# Side-chain changes in a minibinder against a Sphingobacterium VOC family protein

The starting design is a helical minibinder of 64 residues, which lays its first and third helices against strands and nearby loops of its target, a VOC family protein from Sphingobacterium.

Target sequence: MIKLRIKTNDDREFKEAVKWFEVAFNSPAYITEPDYTCFTLGGYELALYPEKDEVLEKPRTNMAYVGVKDISTIFNRLISMGANVVQKPFVLGGQIMIARVRDPFGHILCLIDDPSYT

Starting design: QIYREELQRLFLKIYSLIMHSSDPQKLFREFLRKGERIVRESGREEIRELYEPMVYILRRLANR

A model of the two together, with the target as the first chain:
Amino acid sequence: MIKLRIKTNDDREFKEAVKWFEVAFNSPAYITEPDYTCFTLGGYELALYPEKDEVLEKPRTNMAYVGVKDISTIFNRLISMGANVVQKPFVLGGQIMIARVRDPFGHILCLIDDPSYT
Amino acid sequence: QIYREELQRLFLKIYSLIMHSSDPQKLFREFLRKGERIVRESGREEIRELYEPMVYILRRLANR
Repeated sequence: MIKLRIKTNDDREFKEAVKWFEVAFNSPAYITEPDYTCFTLGGYELALYPEKDEVLEKPRTNMAYVGVKDISTIFNRLISMGANVVQKPFVLGGQIMIARVRDPFGHILCLIDDPSYT
Repeated sequence: QIYREELQRLFLKIYSLIMHSSDPQKLFREFLRKGERIVRESGREEIRELYEPMVYILRRLANR
């Protein structure tokens, strides 16, 4: 499971970030472990955790994969919600489409629209 | 340009076979071996940006 840091010291700011993902992907978060707020999005899993600025930094993953349907609609929704374009939707191969955005929290989200797998 | 086409052909070949294979892990390892060569020989970030999601998709299918 990919783990994405939300750079905040405030529980309210963390919950707002969780809500952004819930609204963006129309999917509720769930908790199965302490410290991680999880999503399963189109069969891809990711987790969010808050991290304070005063913690010693270690290498972190700044990108995650998200399964979506109708990539054009989701891509446009993310942009309307404050994400930035990195790569517009394009064909990876066959009927599989990919797009990349930078979310408002600094992560690259790679959207995968694979109609053969749900 | 030629590396992009080579990688996409490899991906589509493995993707079509892995769906119904009795040994999907073998196909996934073949994709890794050949795909890593293509990415390395190209030396281009745009080829890596194609390869990484292809690996993620095929890994998930191989682990079904």

Binder residues Phe11, Leu50, Pro53 and Met54 gather around the target's Leu92, while Phe11, Tyr15 and Ile57 cover its Ile96. Further along, the third helix reaches target Tyr44, Tyr65 and Tyr117.

All structures and binding changes described here are computational predictions, not experimental observations. Each design modifies the best design so far and is compared with it, and changes carry forward only where stated.

## 1. Isoleucine 57 to threonine

Binder Ile57, in the third helix, rests against target Ile96 and Ile112. Changing it to threonine probably makes no difference to predicted binding. Threonine only grazes these residues and their neighbours, but binder Pro53 gains contact with target Tyr65 and Ile98, which may compensate.

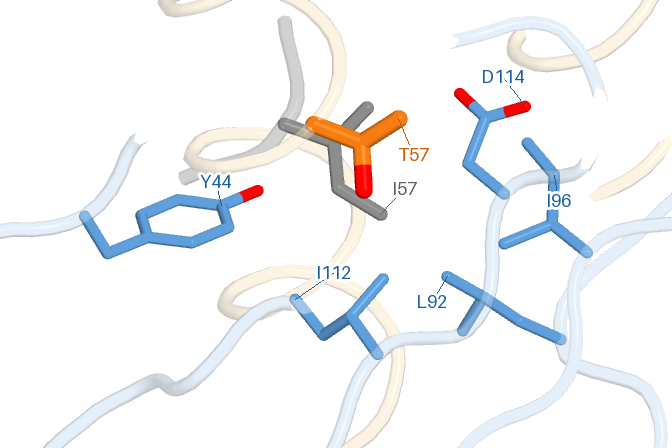
Isoleucine 57 to threonine, with the old side chain gray, the new one orange, and target Tyr44, Leu92, Ile96, Ile112 and Asp114 blue. In every panel, a dashed line is a polar contact in that particular model; the discussion ignores those that don't recur across predictions.

## 2. Glutamate 49 to glutamine and tyrosine 56 to valine

In the binder's third helix, Glu49 hydrogen-bonds to target Gln87 and, through its backbone, to Arg100, while Tyr56 lies against target Tyr44 and Tyr65. Should the binder carry glutamine and valine here, its affinity is predicted to rise, and both changes are kept.

The new residues preserve these contacts, and binder Pro53 now meets target Ile98. The smaller valine may let the helix settle more closely, although the effects of the two changes cannot be separated.

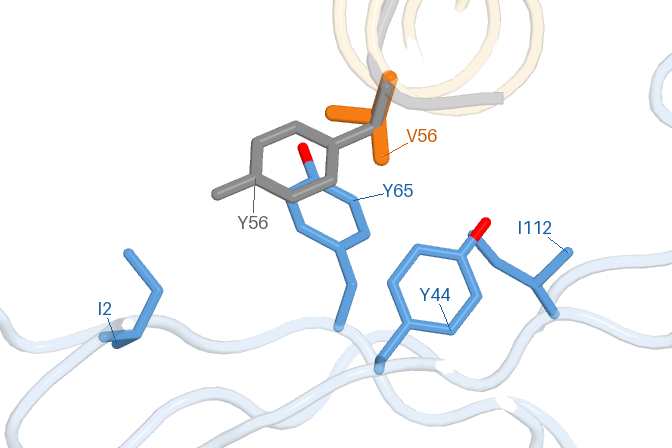
Tyrosine 56 to valine, with target Ile2, Tyr44, Tyr65 and Ile112.

## 3. Methionine 54 to arginine

Met54, in the binder's third helix, touches target Leu92. The change to arginine yields a far looser binder in the model. Arginine keeps that contact and hydrogen-bonds to the Leu92 backbone, but binder Gln8 loses its own bond there, and Phe11 and Tyr15 lose some packing. A long, charged side chain may disturb this largely nonpolar cluster.

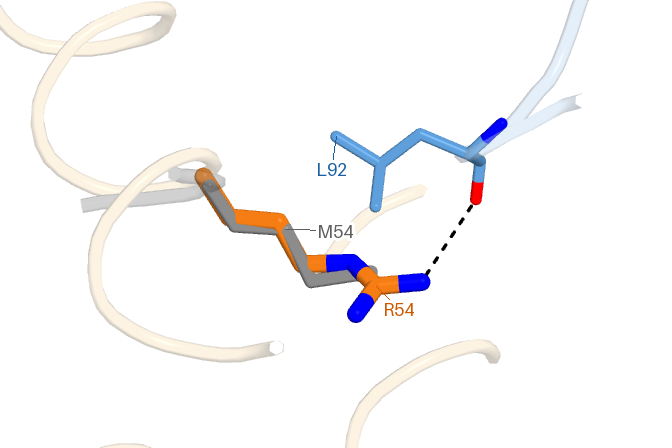
Methionine 54 to arginine, beside target Leu92.

## 4. Methionine 54 to tyrosine

The same methionine against target Leu92 now becomes aromatic. With tyrosine in place, predicted binding falls sharply. Tyrosine also touches Leu92 and bonds to its backbone, yet binder Phe11, Gln49 and Leu50 lose contacts with target Gly93, Gln87 and Leu92, respectively. As with arginine, an added hydrogen bond seems not to repay a poorer fit.

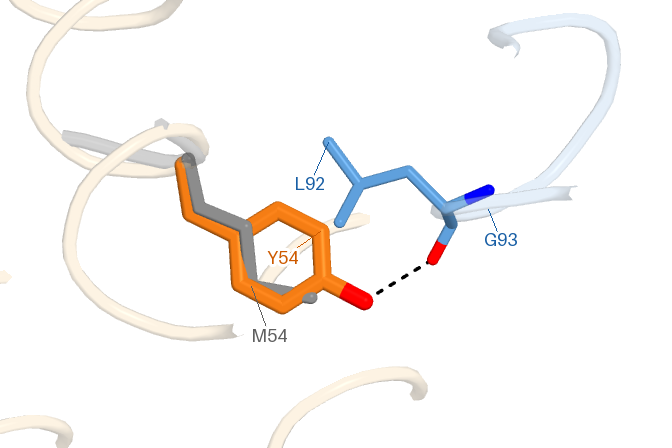
Methionine 54 to tyrosine, with target Leu92 and Gly93.

## 5. Isoleucine 14 to tyrosine

Ile14, in the binder's first helix, has no lasting contact with the target. Changing it to tyrosine probably improves binding, according to the model, and the change is carried forward. Tyrosine makes no consistent contact either, and binder Tyr15 loses a hydrogen bond to target Ser116, so the contacts do not explain the gain.

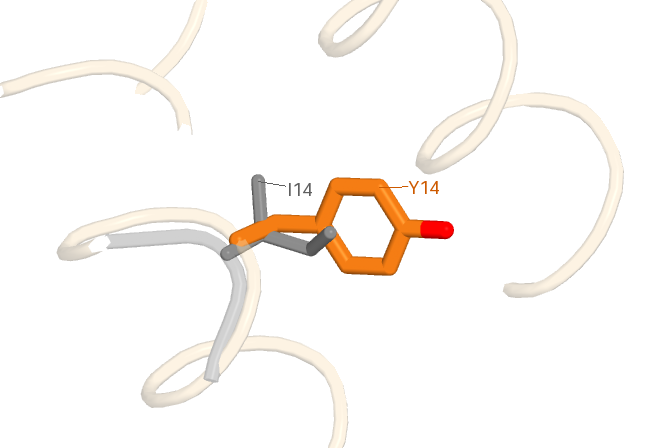
Isoleucine 14 to tyrosine, with no target residue close enough to draw.

## 6. Methionine 19 to leucine

Binder Met19, also in the first helix, does not engage the target. Should the binder carry leucine here, its affinity is expected to hold steady. Leucine likewise stays out of the interface, which probably explains why the exchange matters little.

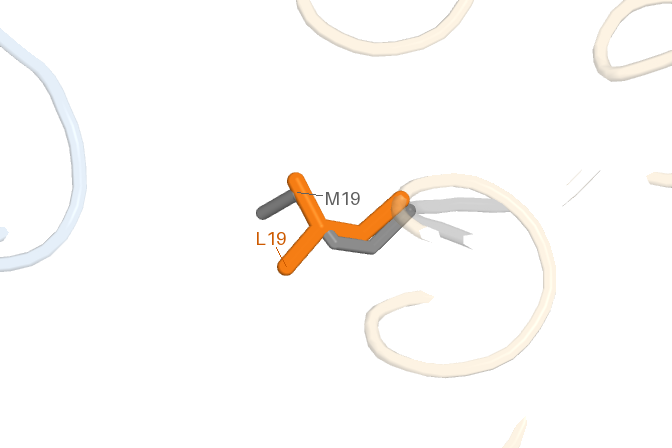
Methionine 19 to leucine, with no target residue in range.

## 7. Glutamine 49 to aspartate

Binder Gln49 hydrogen-bonds to target Gln87 and, through its backbone, to Arg100. With aspartate in place, computed binding stays level. The Gln87 bond disappears while the Arg100 bond survives, suggesting that the former is dispensable.

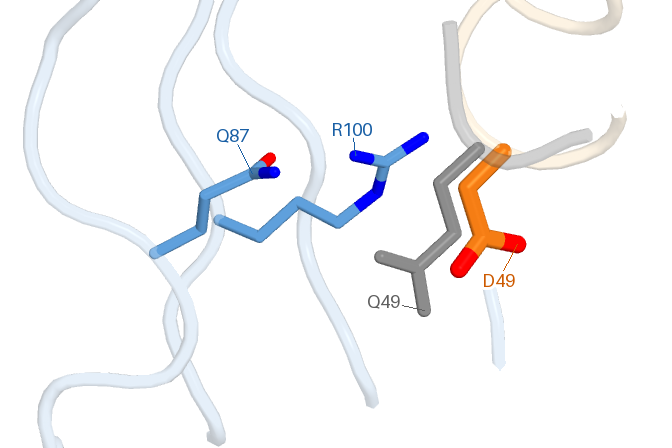
Glutamine 49 to aspartate, with target Gln87 and Arg100.

## 8. Glutamine 8 to lysine and methionine 54 to glycine

Both binder residues meet target Leu92: Gln8 bonds to its backbone from the first helix, and Met54 leans on it from the third. Lysine and glycine, applied together, are predicted to yield a looser binder.

Lys8 only brushes target Val91 and Leu92, Gly54 scarcely reaches Leu92, and binder Pro53 loses contact with it. The cluster around this leucine appears to open, though either change could be responsible.

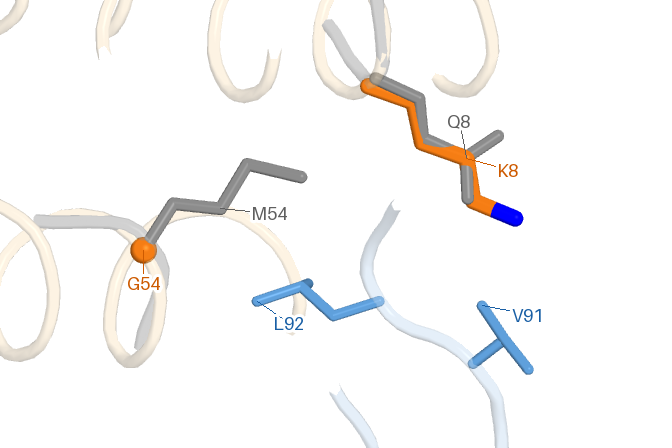
Glutamine 8 to lysine and methionine 54 to glycine, with target Val91 and Leu92.

## 9. Tyrosine 15 to histidine and arginine 60 to proline

Binder Tyr15, in the first helix, lies against target Ile96 and Asp114 and hydrogen-bonds to the latter. Binder Arg60, late in the third helix, contacts target Gly43, Tyr44 and Tyr117 and bonds to the Gly42 backbone. Changing them to histidine and proline probably impairs binding, as modelled.

Histidine retains only the Ile96 contact, and proline only a faint touch on Tyr117. Histidine may be too short to reach Asp114, and proline may distort the helix, but neither effect is isolated.

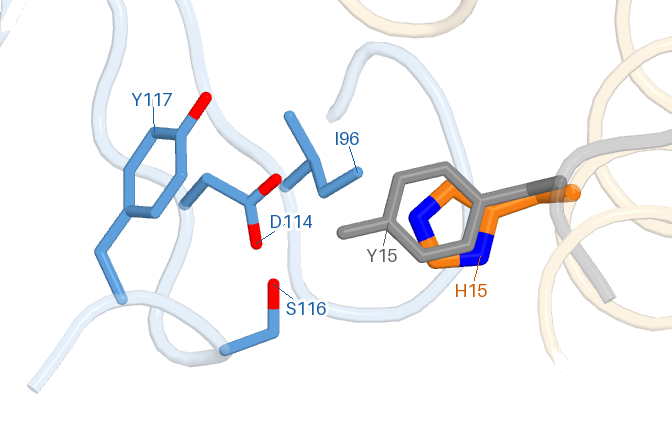
Tyrosine 15 to histidine, with target Ile96, Asp114, Ser116 and Tyr117.

## 10. Isoleucine 2 to proline

Binder Ile2 sits at the start of the first helix, without a stable target contact. Should the binder carry proline here, its predicted affinity holds steady. Proline adds no contact, and is probably tolerated because a helix's first turn does not need the backbone amide hydrogen that it lacks.

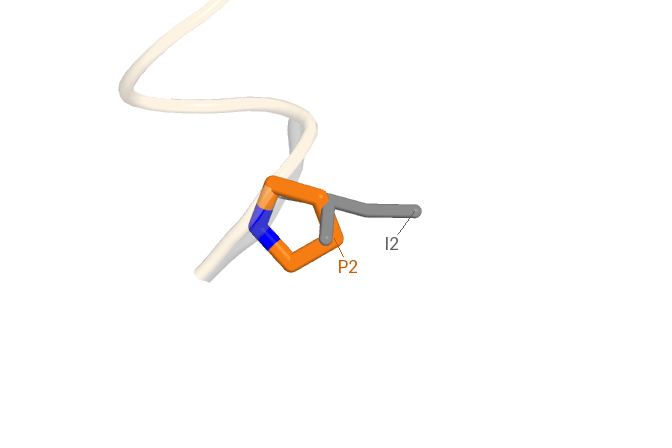
Binder isoleucine 2 to proline, with no target residue near enough to show.

## 11. Leucine 12 to valine

Binder Leu12, in the first helix, rests on target Gly93. With valine in place, predicted binding rises, and this becomes the best design so far. Valine keeps the contact, and binder Arg60 gains a hydrogen bond to the backbone of target Gly43. Since Gly93 offers only backbone to lie against, a shorter side chain may allow a closer approach.

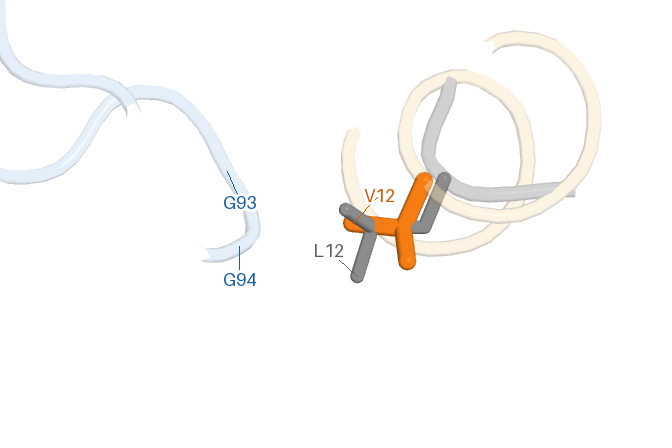
Leucine 12 to valine, with target Gly93 and Gly94.

## 12. Serine 22 to arginine

Ser22 lies in a binder loop and makes no persistent target contact. The change to arginine yields a binder predicted to match the best design so far. Even this longer side chain finds no regular partner on the target.

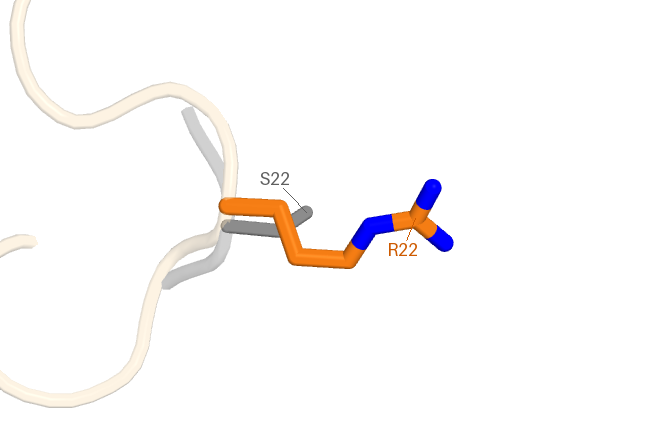
Serine 22 to arginine, with no target residue nearby.

## 13. Glutamine 49 to serine

In the best design so far, binder Gln49 retains only its backbone hydrogen bond to target Arg100. Changing it to serine probably leaves modelled binding unaltered. Serine makes the same bond, which presumably needs no particular side chain.

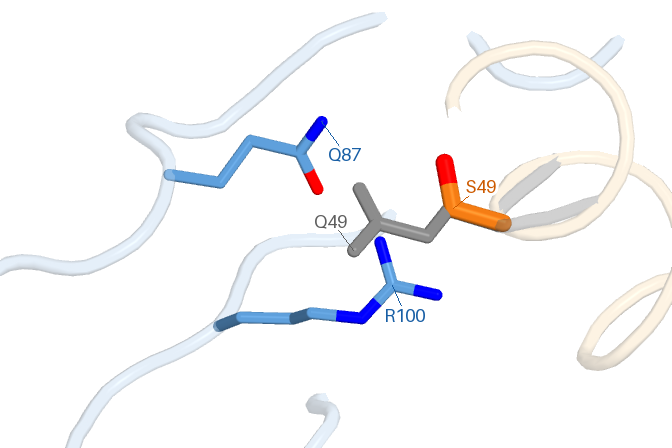
Glutamine 49 to serine, with target Gln87 and Arg100.

## 14. Glutamine 49 to aspartate, alongside Val12

Binder Gln49, bonded through its backbone to target Arg100, again becomes aspartate, now in a binder containing Val12. Should the binder carry this change, its affinity is expected to stay about the same. The bond persists, and a negative charge near the arginine brings no evident advantage.

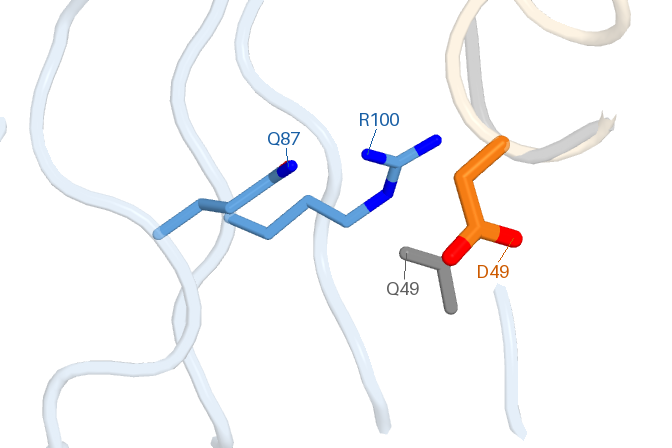
Glutamine 49 to aspartate, beside target Gln87 and Arg100.

## 15. Arginine 9 to lysine

Binder Arg9, in the first helix, has no settled partner on the target. With lysine in place, computed binding stays level. Lysine has none either and conserves the charge, so the interface probably sees little difference.

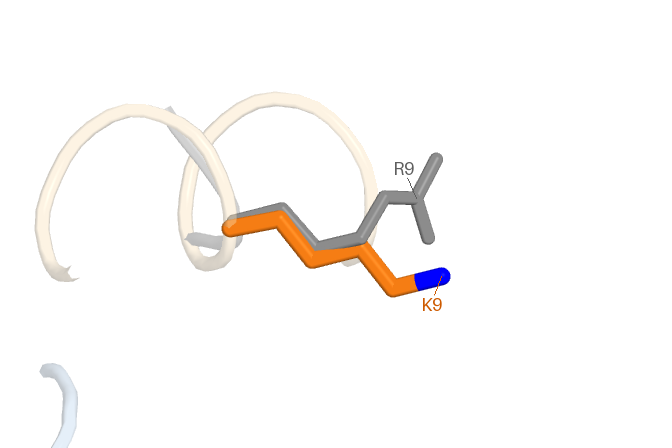
Arginine 9 to lysine, with no target residue close enough to appear.

## 16. Arginine 60 to lysine

Binder Arg60 lies along target Gly43, Tyr44 and Tyr117 and hydrogen-bonds to the Gly43 backbone. The change to lysine yields a binder of equivalent predicted affinity. Lysine reproduces all these contacts, suggesting that a long, flexible chain with a positively charged tip is sufficient.

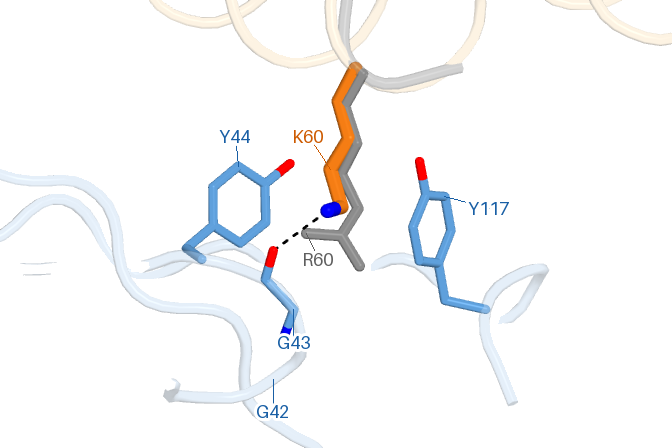
Arginine 60 to lysine, with target Gly42, Gly43, Tyr44 and Tyr117.

## 17. Leucine 50 to isoleucine and arginine 60 to tyrosine

In the binder's third helix, Leu50 touches target Phe90 and Leu92, while Arg60 engages target Gly43, Tyr44 and Tyr117. Changing them to isoleucine and tyrosine probably weakens binding, on the model's prediction.

Isoleucine keeps both contacts, but tyrosine retains only Tyr44 and forms no bond to Gly43. Binder Tyr15 also parts from target Ser116. These losses point toward position 60, although a cost at position 50 cannot be excluded.

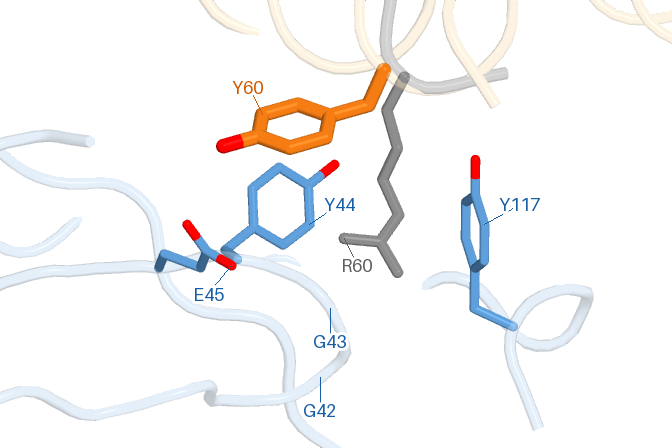
Arginine 60 to tyrosine, with target Gly42, Gly43, Tyr44, Glu45 and Tyr117.

## 18. Glutamate 52 to asparagine

Binder Glu52, in the third helix, only skims target Met63 and Tyr65. Should the binder carry asparagine here, its affinity is predicted to hold. Asparagine lightly touches Tyr65 alone, consistent with a peripheral position that contributes little.

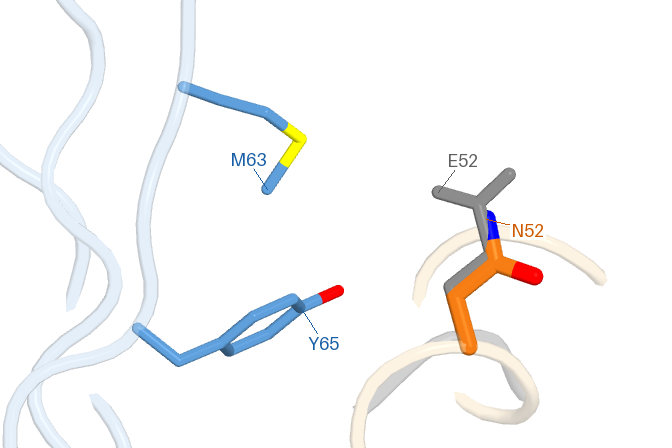
Glutamate 52 to asparagine, with target Met63 and Tyr65.

## What the target asks of a binder

The best design overall is design 11, predicted to bind far better than the start. It combines leucine 12 to valine, isoleucine 14 to tyrosine, glutamate 49 to glutamine and tyrosine 56 to valine.

Final design: QIYREELQRLFVKYYSLIMHSSDPQKLFREFLRKGERIVRESGREEIRQLYEPMVVILRRLANR

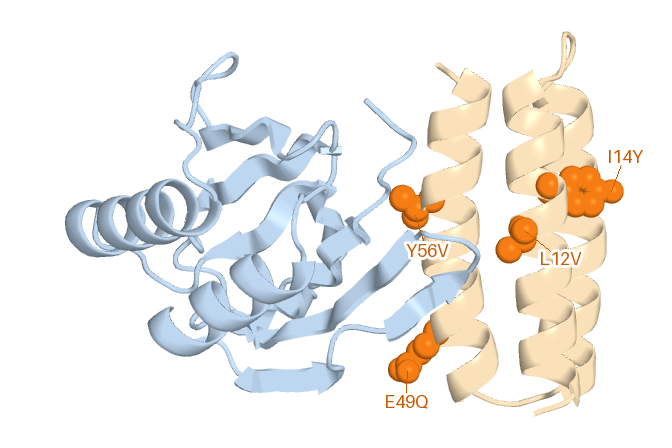
The final complex, with the target pale blue, the binder pale orange and the side chains that differ from the start as orange spheres.

The predictions favor a nonpolar centre, in which binder Phe11, Leu50, Pro53, Met54 and Ile57 cover the strands around target Leu92 and Ile96. Methionine is the best residue tried at position 54, while position 57 tolerates threonine. Compact valine is preferred to leucine at position 12, and suits position 56, where it is tested only together with the change to Gln49. Tyrosine is favored at position 14 for reasons the contacts do not reveal.

Around this centre, the favored designs keep hydrogen bonds from binder Gln8 to the backbone of target Val91 and Leu92, and from binder Tyr15 to target Asp114. Arginine or lysine at position 60 reaches the target's Gly43 loop and joins binder Leu61 against target Tyr117. Position 49 bonds through its backbone and accepts several polar residues, and positions 2, 9, 19, 22 and 52 tolerate the changes tried.

The predictions argue most strongly against arginine or tyrosine at position 54. On the weaker evidence of paired changes, they also discourage glycine there, lysine at position 8, histidine at position 15, and proline or tyrosine at position 60.